# Binder substitutions against a DUF5678 domain-containing protein

The target is a DUF5678 domain-containing protein from Candidatus Bathyarchaeota.

Target sequence: MYVIITLHRESEIMDDSQILEILKRVEKDSRWLSENYEEIQSKYEGKIIAIKDSQIICEGNTMDEVLNKLEKKGENISFLLIESIPPKDVSFIL

Starting binder: MSSKEKARRARLLIKLFKNYVAYVRWRLRKDGGKMSEKEKEDLIANLIRMGERIEKRKKKLIEQ

The two are predicted to dock like this:
Amino acid sequence: MYVIITLHRESEIMDDSQILEILKRVEKDSRWLSENYEEIQSKYEGKIIAIKDSQIICEGNTMDEVLNKLEKKGENISFLLIESIPPKDVSFIL
Amino acid sequence: MSSKEKARRARLLIKLFKNYVAYVRWRLRKDGGKMSEKEKEDLIANLIRMGERIEKRKKKLIEQ
């Protein structure tokens, strides 16, 4: 239940090399998202998605929903790439 | 490293911090009533520390 709390307490002193490592992982996932954006937006428009190792590991309508799902999966929530996917088209010609 | 790449990395750092803020808010909503004042203070202190480190890394990135 409190794995996230324990992990954060142990990693509360994050140094520059740890931030760099996280940035490298997030950069790779961000690039993967860009390269596949049309397909991903098609499936997940209006959703929030969590990405790990260039895979979408869960999605939800709100950040809270995604965080709840990540906790239930036992994932280390810290520093995953979490993105809000915009709707494709909300134009109303009316 | 190009100016565009530096800007992209800086935006990713900001996004990481925003996600960490959302995590802290979620924790306080979910567990806040069960947390001691010390635990809540530690969570907030850790958030502030994380923000300082992300800002420091962002400055290093821009100055390279």
């Amino acid at each position: 239940m409190y794995v996230i709390i324990t992990l954060h307490r142990e990693s509360e002193i994050m140094d520059d090399s740890q931030i760099l490592e996280i940035l490298k992982r997030v950069e790779k996932d961000s690039r993967w998202l860009s390269e596949n954006y049309e397909e991903i937006q098609s499936k997940y428009e209006g959703k929030i998605i969590a990405i790990k190792d260039s895979q979408i590991i869960c999605e939800g309508n709100t950040m809270d929903e995604v965080l709840n799902k990540l906790e239930k999966k036992g994932e280390n929530i810290s520093f995953l790439l979490i993105e809000s996917i915009p709707p494709k088209d909300v134009s109303f010609i009316l | 490293m190009s100016s565009k790449e530096k800007a992209r990395r800086a935006r990713l750092l900001i996004k990481l911090f925003k996600n960490y803020v959302a995590y802290v808010r979620w924790r306080l909503r979910k567990d806040g009533g069960k947390m001691s004042e010390k635990e809540k203070e530690d969570l907030i202190a850790n958030l502030i520390r994380m923000g300082e480190r992300i800002e420091k890394r962002k400055k290093k990135l821009i100055e390279q």

All structures and binding outcomes here are predictions, not experimental measurements.

## The patch around target Leu67 and the Glu12 loop

Round 1 makes the substitutions Tyr20Ile, Trp26Asn and Asn46His in the starting binder, the first parent. Tyr20 touches target His8 and Phe79, and Asn46 meets target Glu12. Trp26 covers target Asp64, Leu67, Asn68, Glu71 and Ile77, hydrogen bonding to Asn68. The variant ranks far worse and cannot be placed reliably on the target. Losing the broad indole surface is a plausible cause, though its effect is not isolated.

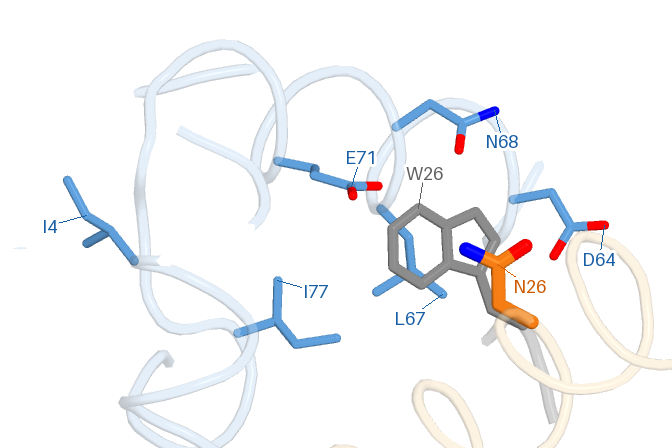
Trp26Asn, with the old side chain gray, the new one orange and target residues, including Leu67 and Asn68, blue. Here and below, any dashes link polar atoms that lie close in one sampled model; the discussion ignores those that don't recur across predictions.

Round 2 combines Lys15Arg, Asn19Gln and Trp26His. In the parent, Lys15 forms a salt bridge with target Glu83, Asn19 hydrogen bonds to the backbone of target Ile82, and Trp26 covers the Leu67 patch. This design ranks worse. Its binding geometry is uncertain, but histidine may be too small to replace tryptophan.

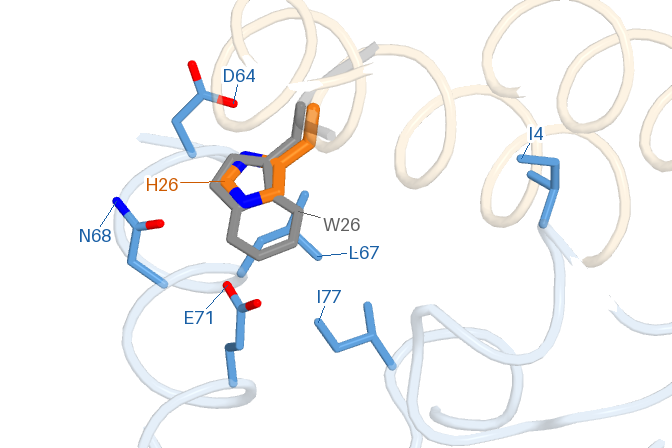
Trp26His beside target Asp64, Leu67, Asn68 and Glu71.

Round 3 introduces Asn46Arg and Arg57Lys on the binder's second helix. Asn46 contacts target Glu12, while Arg57 pairs with target Asp16 and rests against Leu20. The pair ranks worse than the parent, and no dependable model of the complex shows why.

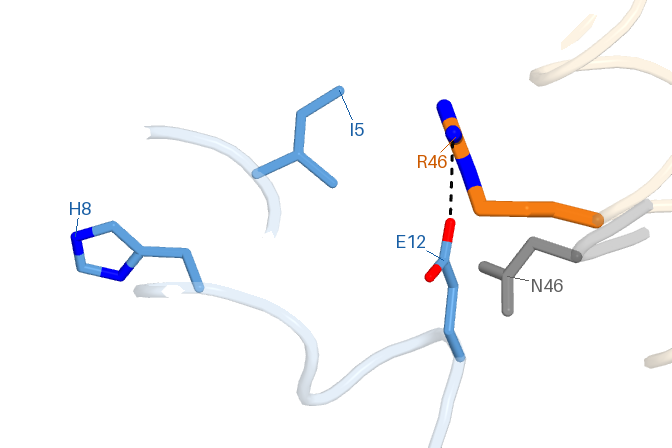
Asn46Arg near target Ile5, His8 and Glu12.

## The target helix from Asp16 to Ser30 and the Met14 loop

Round 4 tests Arg9Ala, Leu12Val and Ile54Val. Arg9 and Leu12 both lie against target Leu23 and Glu27, with Arg9 forming a salt bridge to Glu27 and Leu12 reaching Ser30. Ile54 only grazes target Ile19. The result ranks far worse, with no reliable placement. All three side chains shrink, so they probably cover less of the target helix.

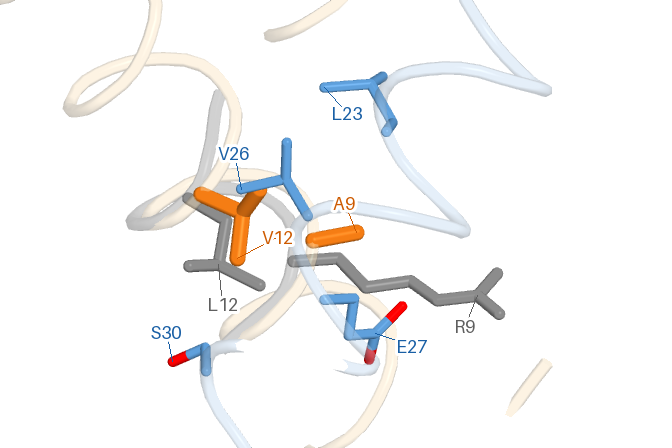
Leu12Val and Arg9Ala facing target Leu23, Val26, Glu27 and Ser30.

Round 5 makes Ala10Val and Met50Phe. Ala10 has no consistent target contact, and Met50 touches target Met14 and Phe79. The design ranks far better and becomes the parent, carrying both substitutions forward. Phe50 sits against target Met14 and Ile19, while binder Ile54 settles onto Ile19 and binder Arg53 reaches target Asp15. The rigid ring probably fills this hydrophobic site more fully. Val10 still makes no steady contact, although an indirect contribution cannot be excluded.

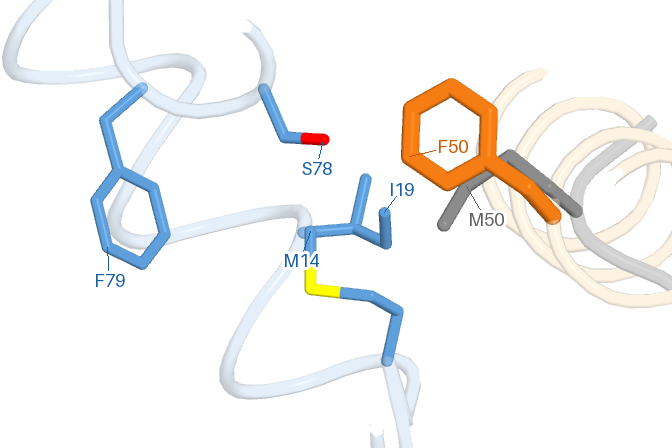
Met50Phe among target Met14, Ile19, Ser78 and Phe79.

Round 6 applies Arg8His, Leu16Phe and Phe50Ile. Arg8 pairs with target Glu27 but lies near the like-charged target Arg31. Leu16 contacts target Ile22, and Phe50 spans target Met14 and Ile19. Together the substitutions rank far worse. The binder shifts: His8 only brushes the target, Phe16 meets target Met14, Ile22 and Leu23, and Ile50 keeps only Met14. Binder Arg9 and Leu12 both lose Leu23. Added bulk at 16 may displace the first helix, and losing the ring at 50 may add to the cost.

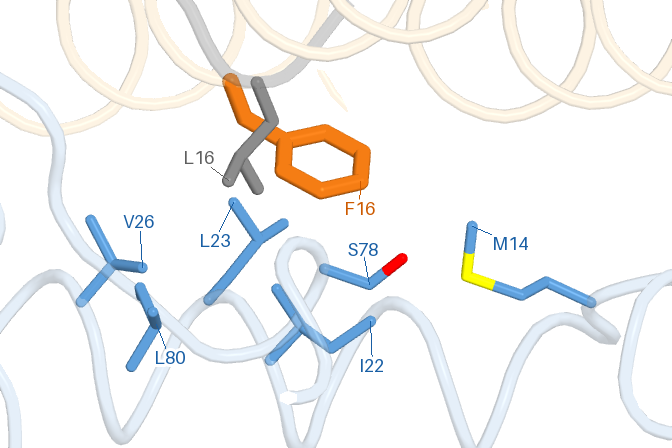
Leu16Phe with target Met14, Ile22, Leu23 and Val26.

Round 7 brings Arg9Gln, Leu43Thr and Arg57His. Arg9 and Arg57 form salt bridges with target Glu27 and Asp16 respectively, whereas Leu43 has no regular target partner. This combination ranks worse. In a shifted complex, Gln9 hydrogen bonds to Glu27, and His57 keeps target Ile19 and Leu20 but not Asp16. The largely neutral replacements seem unable to make up for the lost charge pairs.

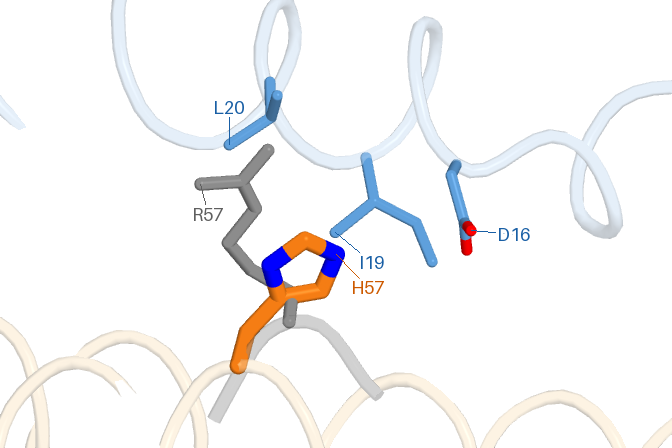
Arg57His beside target Asp16, Ile19 and Leu20.

Round 8 pairs Arg9Tyr with Leu12Glu. Between them, the original residues cover target Leu23, Val26, Glu27 and Ser30. Against the parent, the variant ranks far worse. Tyr9 touches Glu27 without a salt bridge, and Glu12 retains only Ser30, to which it hydrogen bonds. The binder moves, and its Arg57 loses target Asp16 and Ile19. A carboxylate probably suits neither this nonpolar surface nor the nearby Glu27.

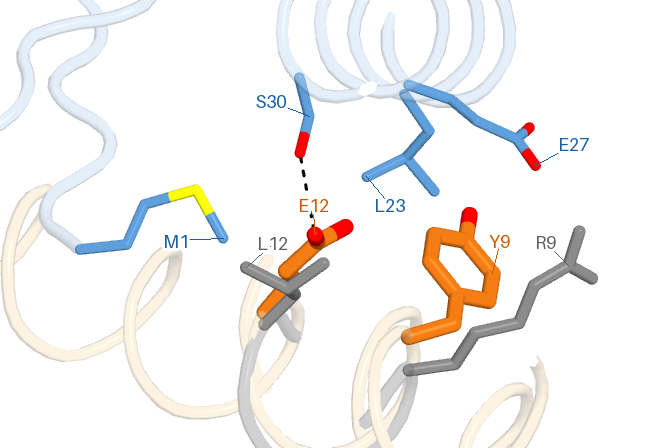
Leu12Glu and Arg9Tyr near target Leu23, Glu27 and Ser30, with the old binder overlaid on the new pose.

Round 9 makes Tyr20Phe, Phe50Gln and Lys60Trp. In this parent, Tyr20 lightly contacts target Ser11, Ile77 and Ser78, Phe50 covers target Met14 and Ile19, and Lys60 pairs with target Asp16. The design ranks far worse. Phe20 remains marginal, Gln50 touches target Ile13 and Met14 but loses Ile19, and Trp60 finds no steady partner. The binder also shifts, breaking the hydrogen bond from Trp26 to target Asn68. Lost hydrophobic packing and a lost salt bridge could both contribute.

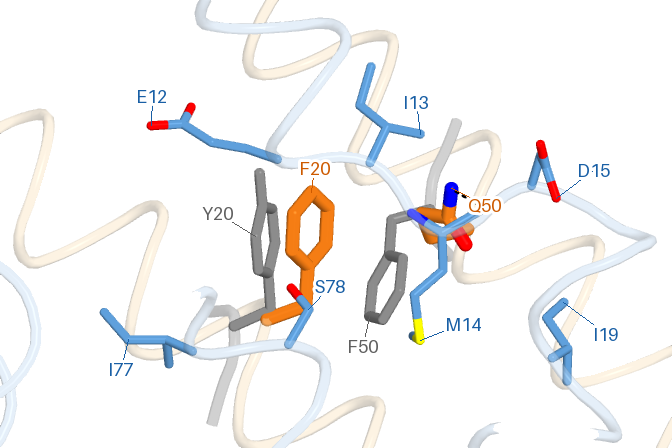
Phe50Gln and Tyr20Phe with target Glu12, Ile13, Met14, Ile19 and Ser78.

## The binder's first helix, from target Leu23 to Ile77

Round 10 combines Leu13Glu, Tyr23Arg and Leu43Phe. Leu13 rests on target Leu23, Tyr23 on target Leu7 and Ile77, and Leu43 makes no lasting contact. The variant ranks far worse, and its position on the target is unresolved. Placing charges at two hydrophobic contacts is a likely reason, since charged groups are costly to remove from water.

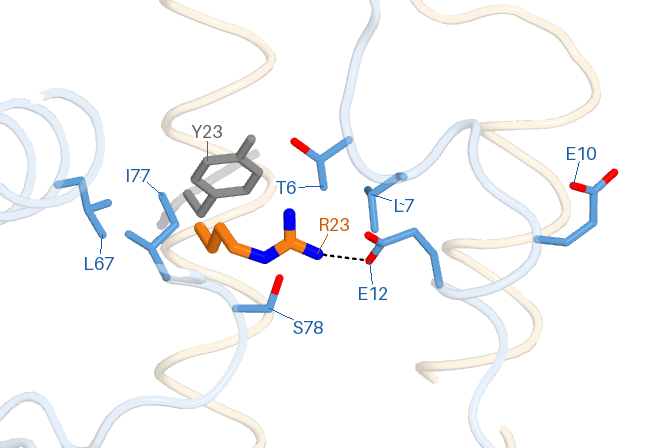
Tyr23Arg near target Leu7, Leu67, Ile77 and Ser78.

Round 11 tests Arg9Ile and Ala22Asn. Arg9 engages target Leu23 and Glu27, and Ala22 touches target Met63. This pair ranks far worse than the parent. Ile9 keeps Leu23 and Asn22 keeps Met63, but the Glu27 salt bridge disappears, as does that between binder Arg57 and target Asp16 as the binder moves. This suggests that position 9 needs charge as well as packing, although a polar residue at 22 may also hurt.

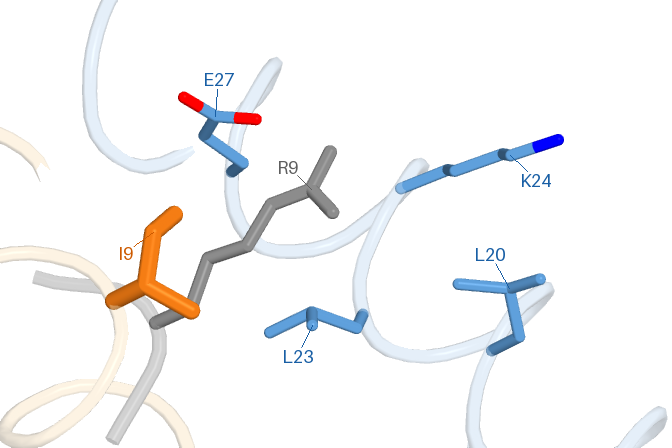
Arg9Ile facing target Leu20, Leu23, Lys24 and Glu27.

Round 12 introduces Tyr23His and Arg29Leu. Tyr23 lies against target Leu7 and Ile77, and Arg29 forms a salt bridge with target Asp64. The result ranks far worse. His23 keeps Ile77 and hydrogen bonds to target Ser78, while Leu29 disengages and binder Arg25 takes over Asp64. The new polar contacts apparently do not offset a shift that draws binder Ile54 and Arg57 off target Ile19.

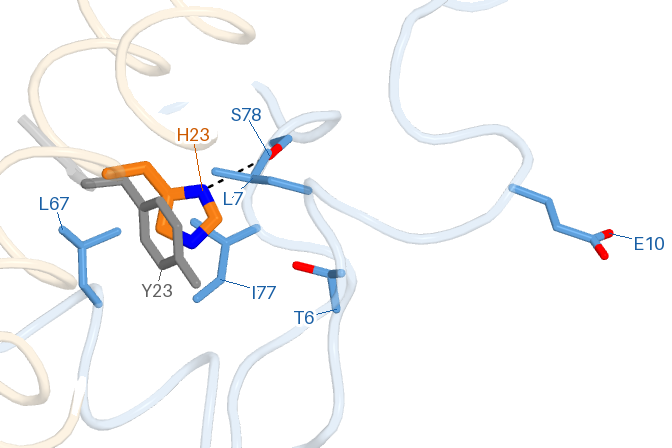
Tyr23His with target Leu7, Leu67, Ile77 and Ser78.

Round 13 makes Leu13Phe, Trp26Tyr and Arg29Asn. The original residues contact the target's Leu23, Leu67 patch and Asp64, respectively. The three together rank far worse. Phe13 stays on Leu23, Tyr26 keeps much of the patch and hydrogen bonds to target Asn68 and Glu71, and Asn29 loses the salt bridge. The binder repositions, and its Arg9 and Leu12 leave Leu23, perhaps crowded out by Phe13.

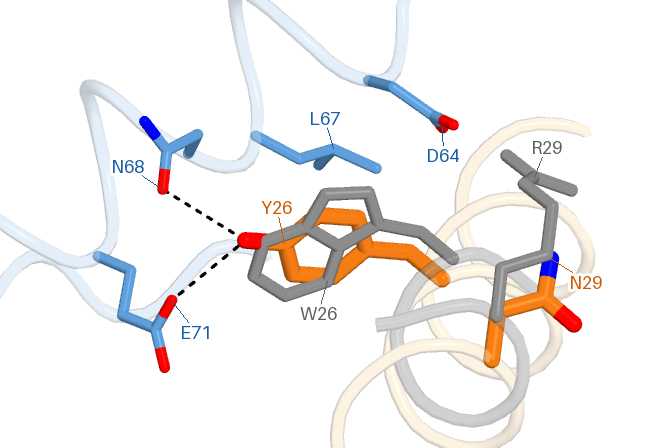
Trp26Tyr and Arg29Asn beside target Asp64, Leu67, Asn68 and Glu71.

## Around target Met14, Val26 and Phe79

Round 14 applies Leu12Val and Arg49Asn. Leu12 spans target Leu23, Val26, Glu27 and Ser30, whereas Arg49 only skims target Ser11. The design ranks worse. In the shifted complex, Asn49 touches target Ile13 and hydrogen bonds to the Met14 backbone, but Val12 scarcely reaches the target helix. Valine appears too short, consistent with round 4.

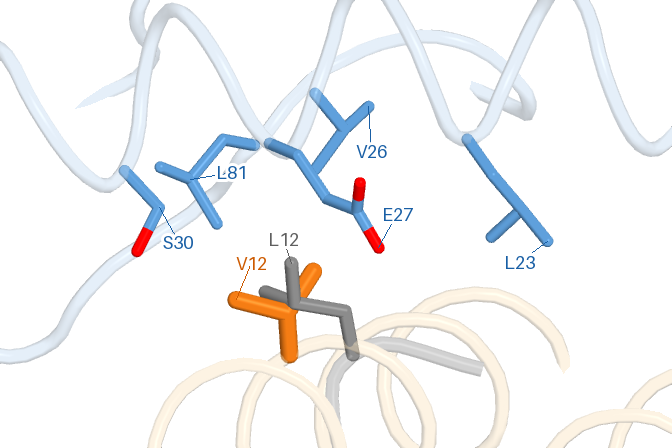
Leu12Val opposite target Leu23, Val26, Glu27 and Ser30.

Round 15 pairs Lys34Glu with Asn46Phe. Lys34 has a glancing contact with target Tyr2, and Asn46 touches target Ser11. Compared with the parent, this ranks worse. Glu34 has no stable contact, and Phe46 meets target Met14 and Phe79. Binder Phe50 gains Phe79, but both it and Ile54 lose target Ile19. The added ring may draw the second helix away from more useful packing.

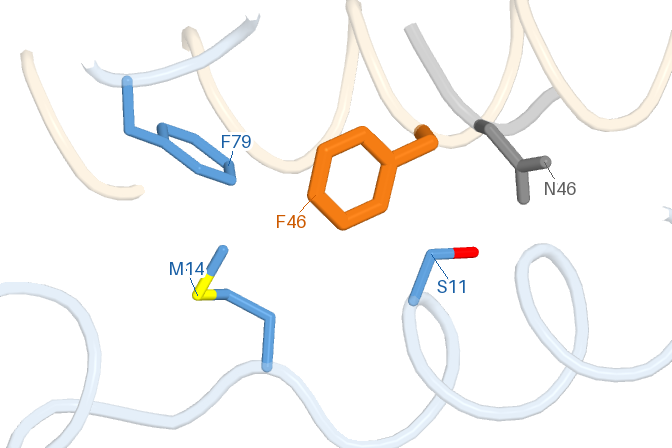
Asn46Phe with target Ser11, Met14 and Phe79.

Round 16 combines Arg8His, Leu16Gln and Arg53Leu. Arg8 pairs with target Glu27 near target Arg31, and Leu16 touches target Ile22. Arg53 contacts target Met14, Asp15 and Ile19, hydrogen bonding to the Met14 backbone. The variant ranks better, and all three substitutions pass into the new parent.

His8 hydrogen bonds to target Ser30. Gln16 lies against target Ile22 and Val26 and hydrogen bonds to the backbone of Ser78 and Leu80. Leu53 covers target Met14, Asp15, Asp16 and Ile19, while binder Arg49 takes over the Met14 backbone bond. Binder Phe50 gains target Ile22, and binder Ala22 loses target Met63. Satisfied backbone groups, added packing and less charge repulsion may all help, but no substitution is tested alone.

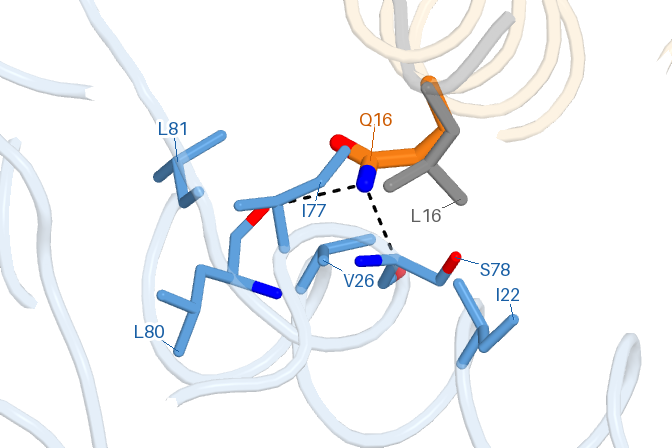
Leu16Gln among target Ile22, Val26, Ser78 and Leu80.

## The target surface from Met63 to Ile77

Round 17 makes Asn19Val, Tyr20Thr and Trp26Glu. Asn19 lightly touches target Met63, Ile77 and Ile82, Tyr20 rests on Ile77, and Trp26 covers target Asp64, Leu67, Asn68 and Glu71. The design ranks far worse and yields no trustworthy complex. Glutamate at 26 would remove the indole and put negative charge near Asp64 and Glu71, a likely penalty alongside losing the ring at 20.

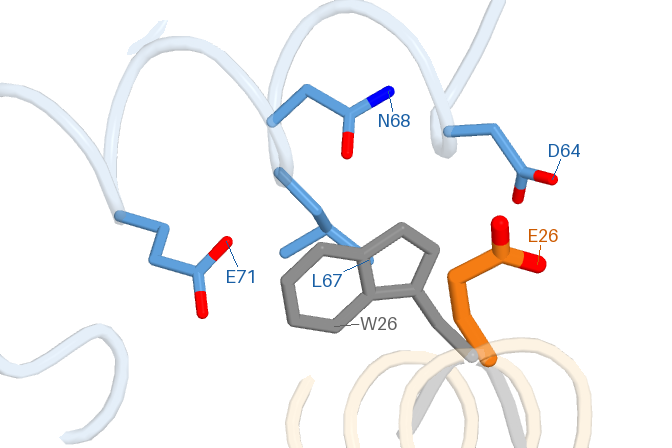
Trp26Glu near target Asp64, Leu67, Asn68 and Glu71, with the variant overlaid on the parent's pose.

## The whole interface

The best design comes from round 16 and carries Arg8His, Ala10Val, Leu16Gln, Met50Phe and Arg53Leu. It ranks far better than the starting binder, and its interface is predicted with confidence.

Final binder: MSSKEKAHRVRLLIKQFKNYVAYVRWRLRKDGGKMSEKEKEDLIANLIRFGELIEKRKKKLIEQ

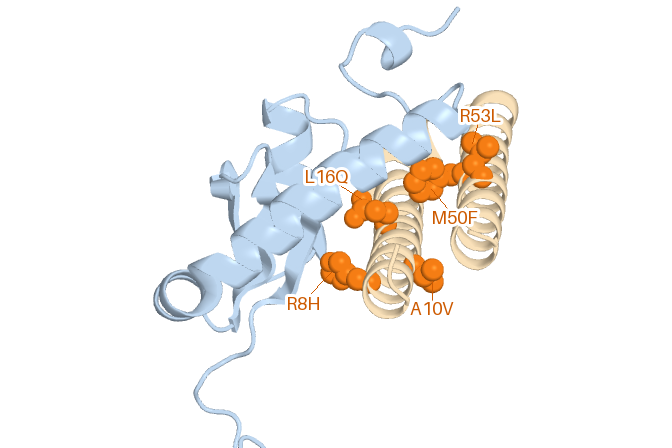
The final complex, with the target pale blue, the binder pale orange and side chains that differ from the start as orange spheres.

Because the substitutions come in groups, preferences at single positions are inferred. On the binder's first helix, the predictions favor leucines at 12 and 13 against target Leu23, tyrosines at 20 and 23 against target Ile77, and tryptophan at 26 over target Leu67 and Asn68. Glutamine at 16 combines packing with backbone hydrogen bonds, and histidine at 8 reaches target Ser30. On the second helix, they favor Phe50, Leu53 and Ile54 clustered around target Met14 and Ile19.

Around this core, the predictions favor positive charges facing the target's acids: binder Arg9 with Glu27, Lys15 with Glu83, Arg29 with Asp64, Lys30 with Glu71, and Arg57 and Lys60 with Asp16. They disfavor removing these salt bridges, shortening binder Leu12, replacing the rings at 26 or 50, placing charges on hydrophobic contacts, and adding aromatic bulk at 13, 16 or 46 at the expense of packing against target Ile19 and Leu23.